The target is an HVO-2833 C-terminal domain-containing protein from Methanosarcina siciliae, possibly represented here by a single domain. Its site combines helical surface with neighbouring strand and loop residues, and the binder is an antibody Fv.

Target sequence: MLIWQRGPEFLFKAENLNTDFGSDLKNKIHPTAISVFPNYGLDVITDMNYYFFSKKSPCEEEFFIHTILIDPYSPIYNSYALALVPRLGSKKILKYAIYYDIEAHVRTLLEYLDKKETSSNFVLPWNEYQELLESLV

Starting binder sequence: VH: QVQLVQSGAEVKKPGASVKVSCKASGYTFTDFNMHWVRQAPGQGLEWMGYISPNKGSAKYNEKFRGKATMTSDTSASTAYMELSSLRSDDTAVYYCARFVNGDDDEHYWGQGTTVTVSS VL: DIVMTQSPSTLSASVGDRVTITCKASQDKYNLVAWYQQKPGKAPKLLISDTTDLASGVPSRFSGSGSGTEFTLTISSLQPDDFATYFCQQLSSSSTTFGQGTKLEIK

This is the structural model for those sequences.
């Protein structure tokens, strides 16, 4: 199922990767979003796998962005993405947010982490976010 | 190799209009906004706005709303900036530029187009 | 919305000096900052992107630092080719703004 696309790059989900791809396309399919969260010590339970089709493997900032793109208006997916932020080795989030055309959304989320409060309805109240974080470890 | 090539210098009289072009190559034109930046003689850089080729819409610095019109032709990979009702203080070099691009930390500038407005 | 206030306006220095140019952002909003060098008659040349990232082909004597509202460009040992005008830039998808510029002159 297609989630997002720009040119030759797209984000999609599947229960299993059972699509018959040619051998020259298989090296362009990369796990991303919440599917890579175990590598960061985060345990998100899902029956779906998330993939990014591109010549290049996504960087860790893109794992954050791709998680938001699953559903930018979901407090849960935005919270999953936020849980990844302190575990990222790189702080280059905003240039990817600009590339994916969600910079204002990402700035709202980053302000939420800083201020520990929000007027937006696509993030959890801070105390509920902290409870969610405890469930991911 | 990313390249931005602008149209040549223009000499105009007050009250006229000018349309500057910026032809892009070496990347997917619709993936990035094309910005316009002005520099009056001896002055700093002043952002005018951008055209989003993907959306077909422009965003303007408030100062230039109604003065500048920014468009693009995706089939020609070309951005345009038109200035109306020219005045002598519109005399400047006008640059097109492409900024931030995700993985690519490089910013690219056109060579600049000198617009001279004199009677 | 972010205003970049650059200082100093003019800086006189000698070859071999360490120089620092500062930009202050009007707000602490996770500012994405770049630095440029411009010589007369030329388009600006990118030196630093994303506050600290040295652009391709730029000598390592150039460095960027900062966070929050204060950002700096440092040239560790000034060379003759470095006498030029320098600009900071704040970038967002809604707008971009430039500092007023710093002219670096030979003393």
């Amino acid at each position: 199922m297609l989630i997002w696309q720009r040119g030759p790059e797209f984000l999609f989900k599947a229960e299993n990767l059972n699509t018959d791809f040619g051998s020259d396309l298989k090296n362009k399919i990369h796990p991303t979003a919440i599917s890579v969260f175990p590598n960061y010590g985060l345990d998100v339970i899902t029956d779906m796998n998330y993939y990014f089709f591109s010549k290049k493997s996504p960087c860790e900032e893109e794992f954050f962005i791709h998680t938001i793109l699953i559903d930018p208006y979901s407090p849960i997916y935005n919270s999953y993405a936020l849980a990844l932020v302190p575990r990222l080795g790189s702080k280059k989030i905003l240039k990817y947010a600009i590339y994916y055309d969600i910079e204002a959304h990402v700035r709202t989320l980053l302000e939420y982490l800083d201020k520990k409060e929000t007027s937006s309805n696509f993030v959890l109240p801070w105390n509920e976010y902290q409870e969610l974080l405890e469930s991911l470890v | 190799q990313v390249q931005l090539v602008q149209s040549g210098a223009e000499v105009k009289k007050p009250g006229a209009s000018v349309k500057v072009s910026c032809k892009a190559s070496g990347y997917t034109f619709t993936d990035f906004n094309m910005h316009w930046v002005r520099q009056a003689p001896g002055q700093g850089l002043e952002w005018m706005g951008y055209i989003s080729p993907n959306k077909g819409s422009a965003k303007y610095n408030e100062k230039f709303r109604g003065k500048a019109t920014m468009t693009s032709d995706t089939s020609a990979s070309t951005a345009y900036m038109e200035l109306s009702s020219l005045r002598s203080d519109d005399t400047a070099v006008y640059y097109c530029a492409r900024f931030v691009n995700g993985d690519d930390d490089e910013h690219y500038w056109g060579q600049g187009t000198t617009v001279t407005v004199s009677s | 919305d972010i205003v970049m206030t650059q200082s100093p306006s003019t800086l006189s220095a000698s070859v071999g000096d360490r120089v620092t140019i500062t930009c202050k952002a009007s707000q602490d909003k996770y500012n994405l900052v770049a630095w440029y060098q411009q010589k007369p008659g030329k388009a600006p040349k990118l030196l630093i992107s994303d506050t600290t990232d040295l652009a391709s082909g730029v000598p390592s004597r150039f460095s960027g630092s900062g966070s929050g509202t204060e950002f700096t460009l440092t040239i560790s040992s000034l060379q003759p080719d470095d006498f030029a005008t320098y600009f900071c830039q704040q970038l967002s998808s809604s707008s971009t703004t430039f500092g007023q510029g710093t002219k670096l002159e030979i003393k």

Numbering is sequential along each chain. All structures and outcomes are computed predictions, which may not correspond to real binding.

The first mutant carries heavy-chain p.Asn54Asp in CDR-H2, where the asparagine only grazes target Arg6. Prediction places it below the parent sequence, meaning the best design so far. No reliable pose emerges, leaving unexplained why an acid near an arginine fares poorly.

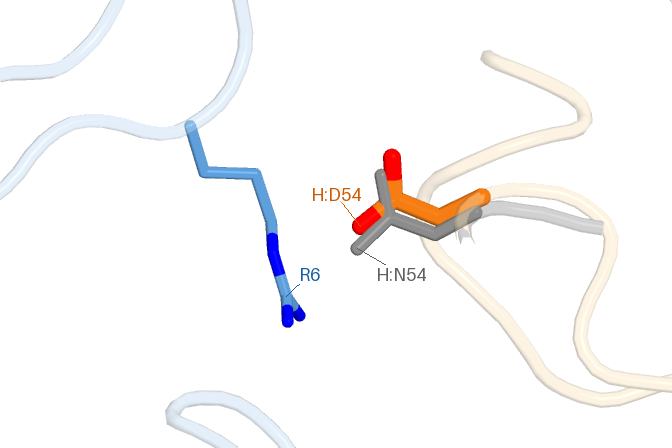
Heavy-chain p.Asn54Asp is overlaid on the parent pose beside target Arg6, with the old side chain gray, the new one orange and target residues blue. Each close-up shows one of several predicted models, with close polar atoms joined by dashes; a bond that most other predictions lack is treated as absent in the text.

Light-chain p.Ser93Pro replaces a CDR-L3 serine that rests against target Glu103 and hydrogen-bonds to it through backbone and side chain. If it is applied, binding is expected to go down. The pose is uncertain, but proline lacks both the hydroxyl and the amide hydrogen, and probably cannot sustain those bonds.

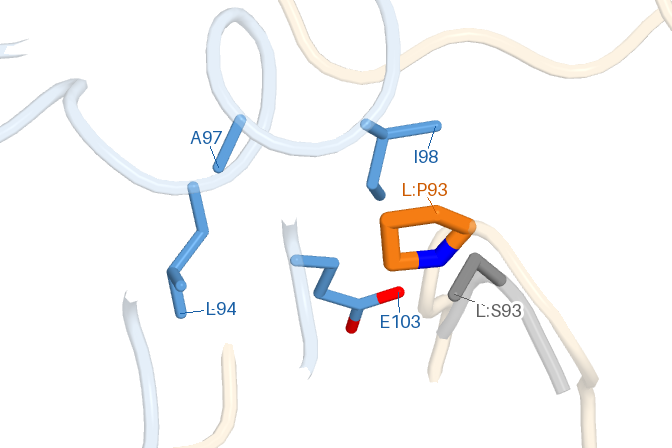
Light-chain p.Ser93Pro is overlaid on the parent pose near target Leu94, Ile98 and Glu103.

The next mutant combines heavy-chain p.Gly56Thr, p.Asn101Ile and p.Gly102Asp with light-chain p.Thr96Ser. In CDR-H3, Asn101 brushes target Tyr99 and Gly102 brushes target Lys95, Tyr96 and Tyr99; the other positions make no lasting contact. Introducing the set is predicted to lower binding. Without a dependable structure, no single mutation can be blamed.

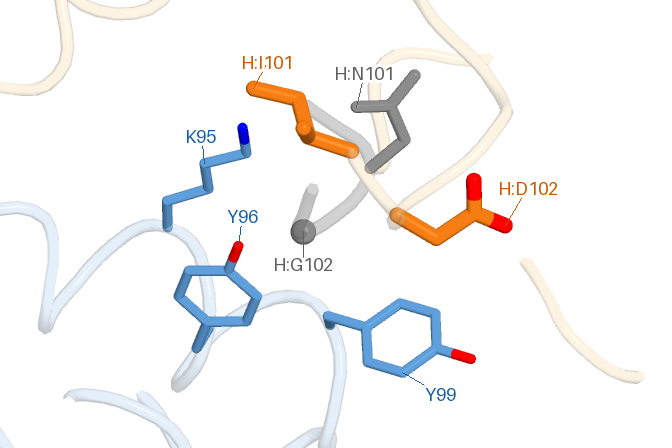
Heavy-chain p.Asn101Ile and p.Gly102Asp are shown with target Lys95, Tyr96 and Tyr99.

Light-chain p.Asp53Trp changes a CDR-L2 aspartate that forms a salt bridge with target Lys92. Next to the parent sequence, this mutant is predicted to bind worse. Its placement is unresolved, though exchanging a complementary charge for a bulky neutral ring is a plausible cause.

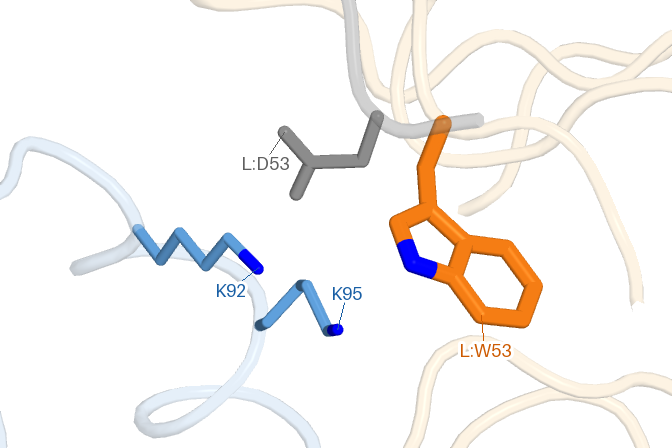
Light-chain p.Asp53Trp is shown with target Lys92 and Lys95.

Heavy-chain p.Lys55Asn alters a CDR-H2 lysine paired with target Asp101. The mutation reduces predicted affinity. No trustworthy pose results, but the shorter, uncharged asparagine cannot form a salt bridge, which may account for the loss.

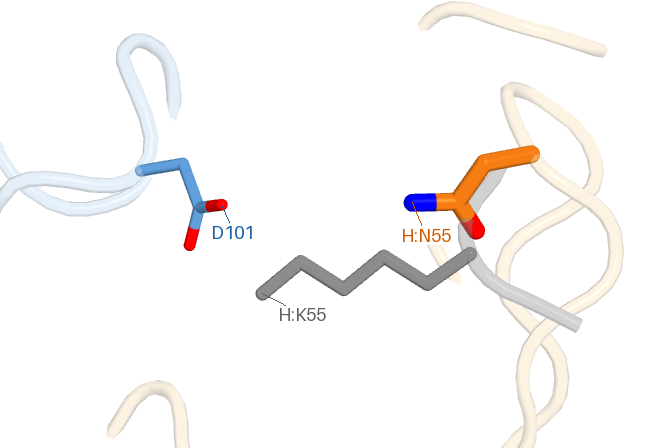
Heavy-chain p.Lys55Asn is shown with target Asp101.

Heavy-chain p.Asp31Gln lies in CDR-H1, where the aspartate scarcely reaches target Arg6 and Tyr99. Prediction places it above the parent sequence, and it is carried forward. The glutamine packs against target Pro8 and Tyr99 and hydrogen-bonds to the tyrosine, while its backbone bonds to target Arg6. Heavy-chain Thr28 now meets target Pro8, and heavy-chain Asn33 and Asn54 engage target Arg6. The longer, neutral amide apparently lets the surrounding loops settle against the site.

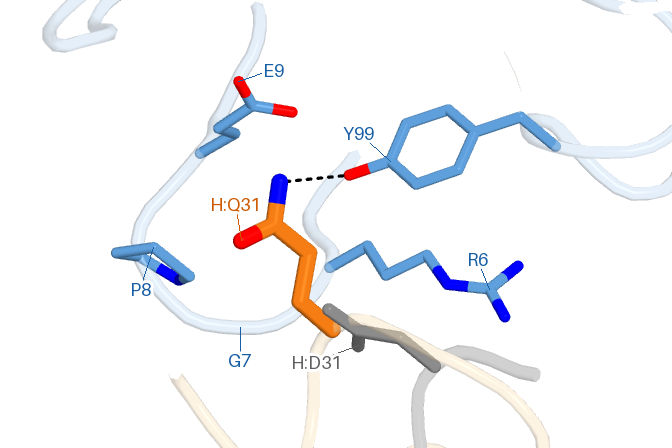
Heavy-chain p.Asp31Gln is shown with target Arg6, Gly7, Pro8, Glu9 and Tyr99.

Heavy-chain p.Ser52Asn affects a CDR-H2 serine with no persistent target contact. If it is applied, predicted binding stays roughly flat, and the parent sequence is retained. The asparagine and the backbone of heavy-chain Thr30 both gain hydrogen bonds to target Arg6. These may do little more than repay the cost of displacing water from polar groups.

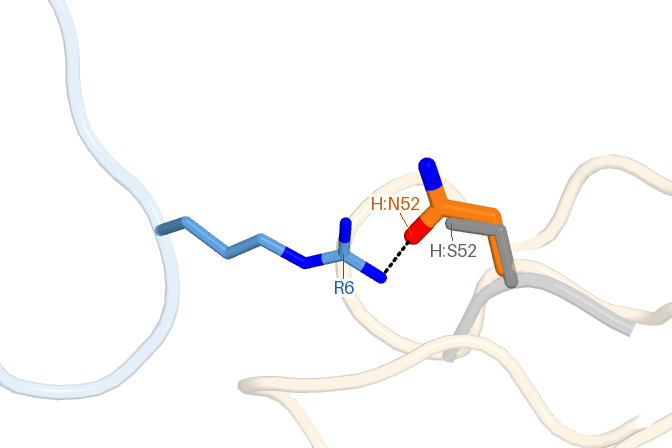
Heavy-chain p.Ser52Asn is shown with target Arg6.

Light-chain p.Leu32Tyr, p.Asp50Arg and p.Ser92Gln are made together. Leu32 of CDR-L1 lies against target Leu94, Lys95 and Ile98, Asp50 of CDR-L2 pairs with target Lys92, and Ser92 of CDR-L3 skims target Ile98 and Glu103. Introducing them is expected to lower binding sharply. No credible pose is found. Arginine may be repelled by the target's lysines, and tyrosine may crowd the helix, but these effects cannot be separated.

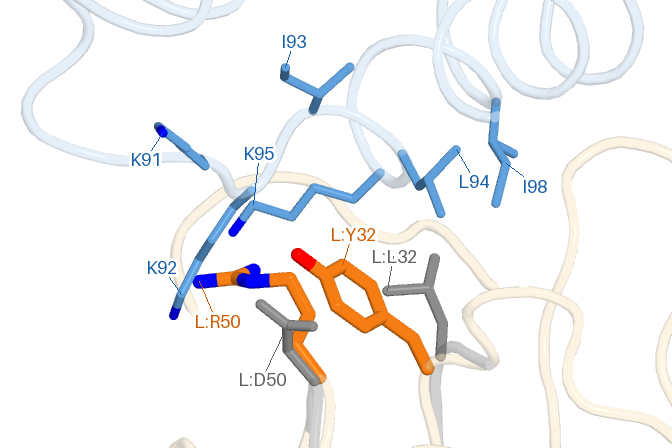
Light-chain p.Leu32Tyr and p.Asp50Arg are overlaid on the parent pose near target Lys92, Leu94, Lys95 and Ile98.

Another mutant joins heavy-chain p.Gln31Val, p.Asn54Tyr and p.Asn101Tyr to light-chain p.Lys29Gln. Heavy-chain Gln31 engages target Arg6, Pro8 and Tyr99, heavy-chain Asn54 touches target Arg6 and bonds to the target Gly7 backbone, and heavy-chain Asn101 rests on target Tyr99. The backbone of CDR-L1 Lys29 bonds to target Arg107. Next to the parent sequence, the mutant is predicted to bind worse. The new heavy-chain residues still pack against the target, and light-chain Asp50 gains a salt bridge to target Lys95. However, the hydrogen bonds at the mutated positions disappear, as do the contacts of heavy-chain Thr28 and Asn33. Packing alone seems a poor replacement for this polar network, although no mutation is isolated.

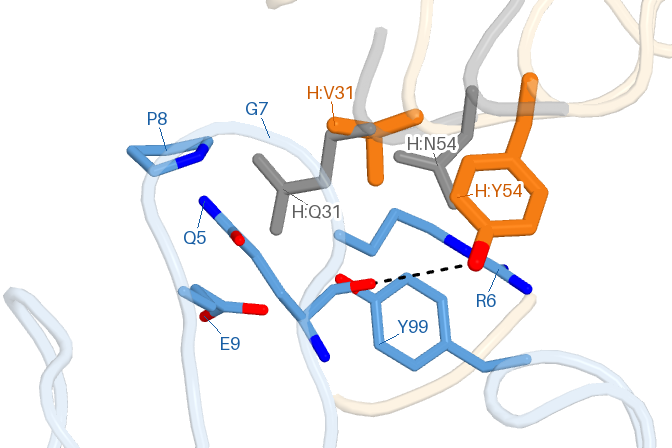
Heavy-chain p.Gln31Val and p.Asn54Tyr are shown with target Gln5 through Glu9 and Tyr99.

Heavy-chain p.Asp105Ala replaces a CDR-H3 aspartate that forms a salt bridge with target Lys95. The mutation greatly reduces predicted affinity. Although the complex cannot be modelled with confidence, this single change suggests that the lysine needs an acidic partner.

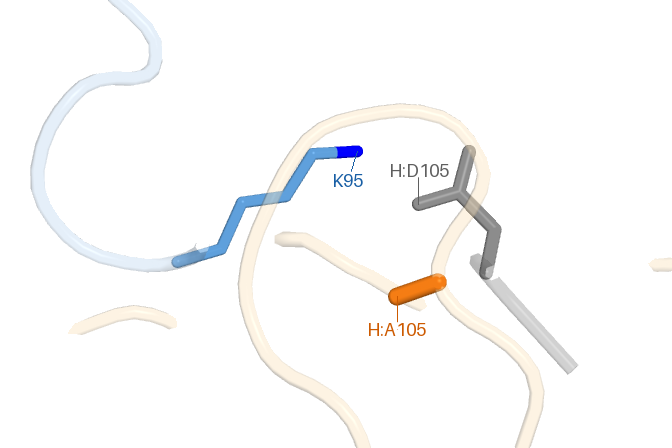
Heavy-chain p.Asp105Ala is overlaid on the parent pose beside target Lys95.

Heavy-chain p.Ser52Asn and p.Asn54Asp then recur alongside heavy-chain p.Gly102Ile. Beforehand, the serine has no stable contact, the asparagine meets target Arg6 and Gly7, and the glycine shares a backbone-to-backbone hydrogen bond with target Lys95. Prediction places this mutant above the parent sequence, and all three mutations are kept.

Heavy-chain Ile102 now packs against target Lys95, Tyr96 and Tyr99. In the same chain, Asn52 and Thr30 bond to target Arg6, Asp54 preserves the earlier contacts, and Val100 reaches target Tyr99. Light-chain Asp50 gains a salt bridge to target Lys95. Heavy-chain Asp103 leaves target Tyr96 and the like-charged target Glu62, while heavy-chain Lys55 loses its salt bridge, which thus appears dispensable here. The added hydrophobic packing is an attractive explanation, since neither CDR-H2 mutation helps alone. Yet p.Asn54Asp is tested singly only in an earlier background, and the mutations may cooperate.

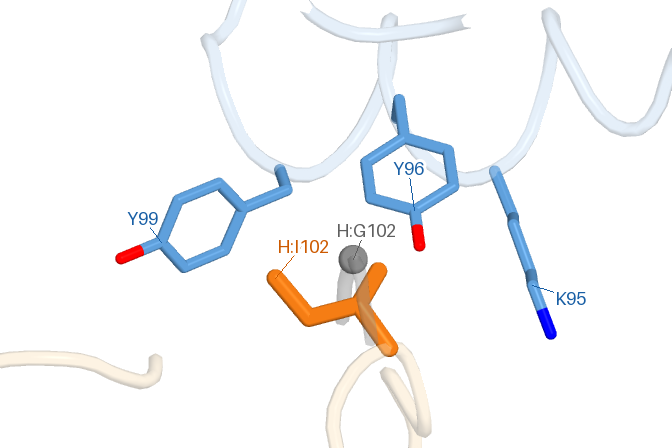
Heavy-chain p.Gly102Ile is shown with target Lys95, Tyr96 and Tyr99.

Heavy-chain p.Val100Ile and p.Asn101Asp are next combined with light-chain p.Tyr30Leu and p.Asn31Lys. In CDR-H3, Val100 contacts target Tyr99 and Asn101 grazes target Lys95. In CDR-L1, Tyr30 lies on target Leu94 and bonds through its backbone to target Arg107, whereas Asn31 has no regular partner. If these mutations are applied, binding is expected to go up, and the mutant becomes the parent sequence.

Heavy-chain Ile100 spans target Ile98 and Tyr99, and heavy-chain Asp101 forms a salt bridge with target Lys95. Light-chain Leu30 keeps the tyrosine's contacts, while light-chain Lys31 just reaches target Leu94 and light-chain Leu32 loses touch with it. The contacts suggest that broader packing and charge pairing in CDR-H3 contribute, though the credit cannot be apportioned.

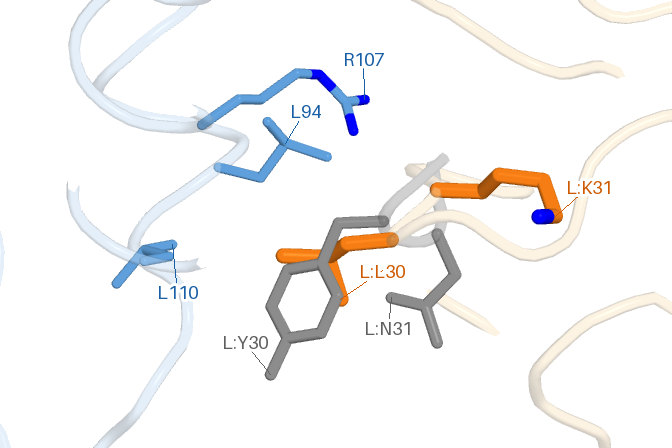
Light-chain p.Tyr30Leu and p.Asn31Lys are shown with target Leu94, Arg107 and Leu110.

Heavy-chain p.Met34Ile concerns a CDR-H1 methionine without sustained target contact. Introducing it is predicted to leave binding about the same, and it is not adopted. Light-chain Leu32 gains contact with target Ile98, but the new isoleucine also stays out of the interface, which probably explains the indifference.

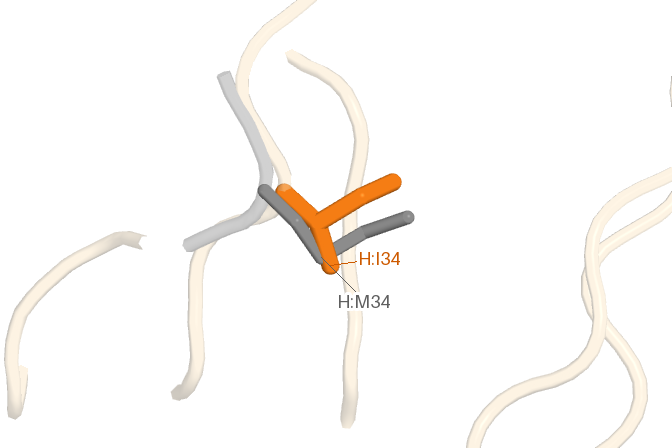
Heavy-chain p.Met34Ile is shown, with no target residue near enough to draw.

A further mutant carries heavy-chain p.Thr28Trp, p.Ile100Trp, p.Asp101Gln and p.Asp103Gln. The threonine rests on target Pro8 and the isoleucine on target Ile98 and Tyr99; heavy-chain Asp101 pairs with target Lys95, and the heavy-chain Asp103 backbone bonds to target Lys56. Next to the parent sequence, this mutant is predicted to bind far worse. Heavy-chain Trp28 and Gln103 still touch target Pro8 and Lys56 respectively, but heavy-chain Trp100 and Gln101 disengage. Target Lys95 also loses heavy-chain Ile102 and light-chain Asp50, although it regains heavy-chain Asp105, whose salt bridge is absent in the parent sequence. Excess bulk and lost negative charge may together unseat CDR-H3.

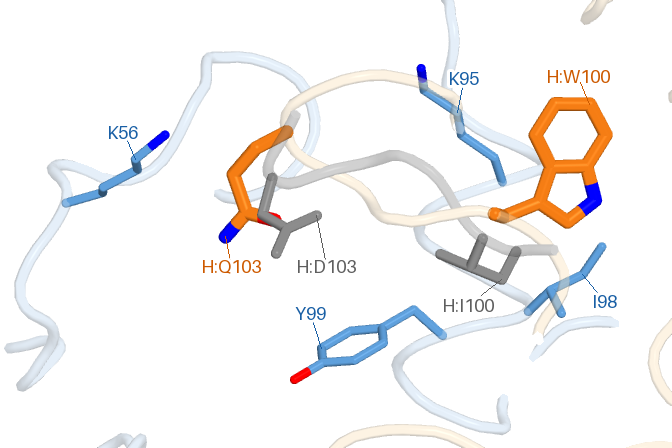
Heavy-chain p.Ile100Trp and p.Asp103Gln are shown with target Lys56, Lys95, Ile98 and Tyr99.

The best design therefore carries heavy-chain p.Asp31Gln, p.Ser52Asn, p.Asn54Asp, p.Val100Ile, p.Asn101Asp and p.Gly102Ile, with light-chain p.Tyr30Leu and p.Asn31Lys. It is predicted to bind far better than the starting design, and its interface is modelled with confidence.

Final binder sequence: VH: QVQLVQSGAEVKKPGASVKVSCKASGYTFTQFNMHWVRQAPGQGLEWMGYINPDKGSAKYNEKFRGKATMTSDTSASTAYMELSSLRSDDTAVYYCARFIDIDDDEHYWGQGTTVTVSS VL: DIVMTQSPSTLSASVGDRVTITCKASQDKLKLVAWYQQKPGKAPKLLISDTTDLASGVPSRFSGSGSGTEFTLTISSLQPDDFATYFCQQLSSSSTTFGQGTKLEIK

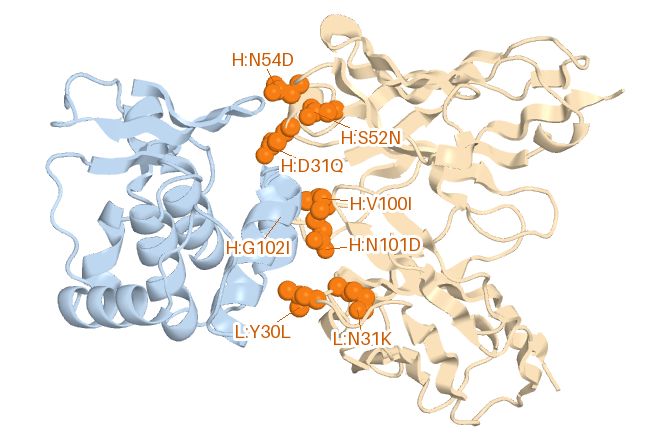
The final complex is shown with the target pale blue, the binder pale orange and side chains that differ from the start as orange spheres.

The predictions favor a binder that meets target Lys92 and Lys95 with acids, supplied by light-chain Asp50 and Asp53 and by heavy-chain Asp101 or, in earlier designs, Asp105. They favor moderately sized aliphatic residues along the target helix from Leu94 to Tyr99, at heavy-chain positions 100 and 102 and light-chain positions 30 and 32, although this evidence comes from combined mutations. Elsewhere they favor hydrogen-bonding side chains, most clearly heavy-chain Gln31 beside target Arg6, Glu9 and Tyr99, and light-chain Ser93 at target Glu103. Lysine is preferred to asparagine at heavy-chain position 55, opposite target Asp101. They disfavor removing or reversing negative charge near the target's lysines, placing proline at light-chain position 93 and, more tentatively, putting large aromatic rings at heavy-chain position 100 or light-chain position 32, or trading the hydrogen bonds around target Arg6 for packing alone.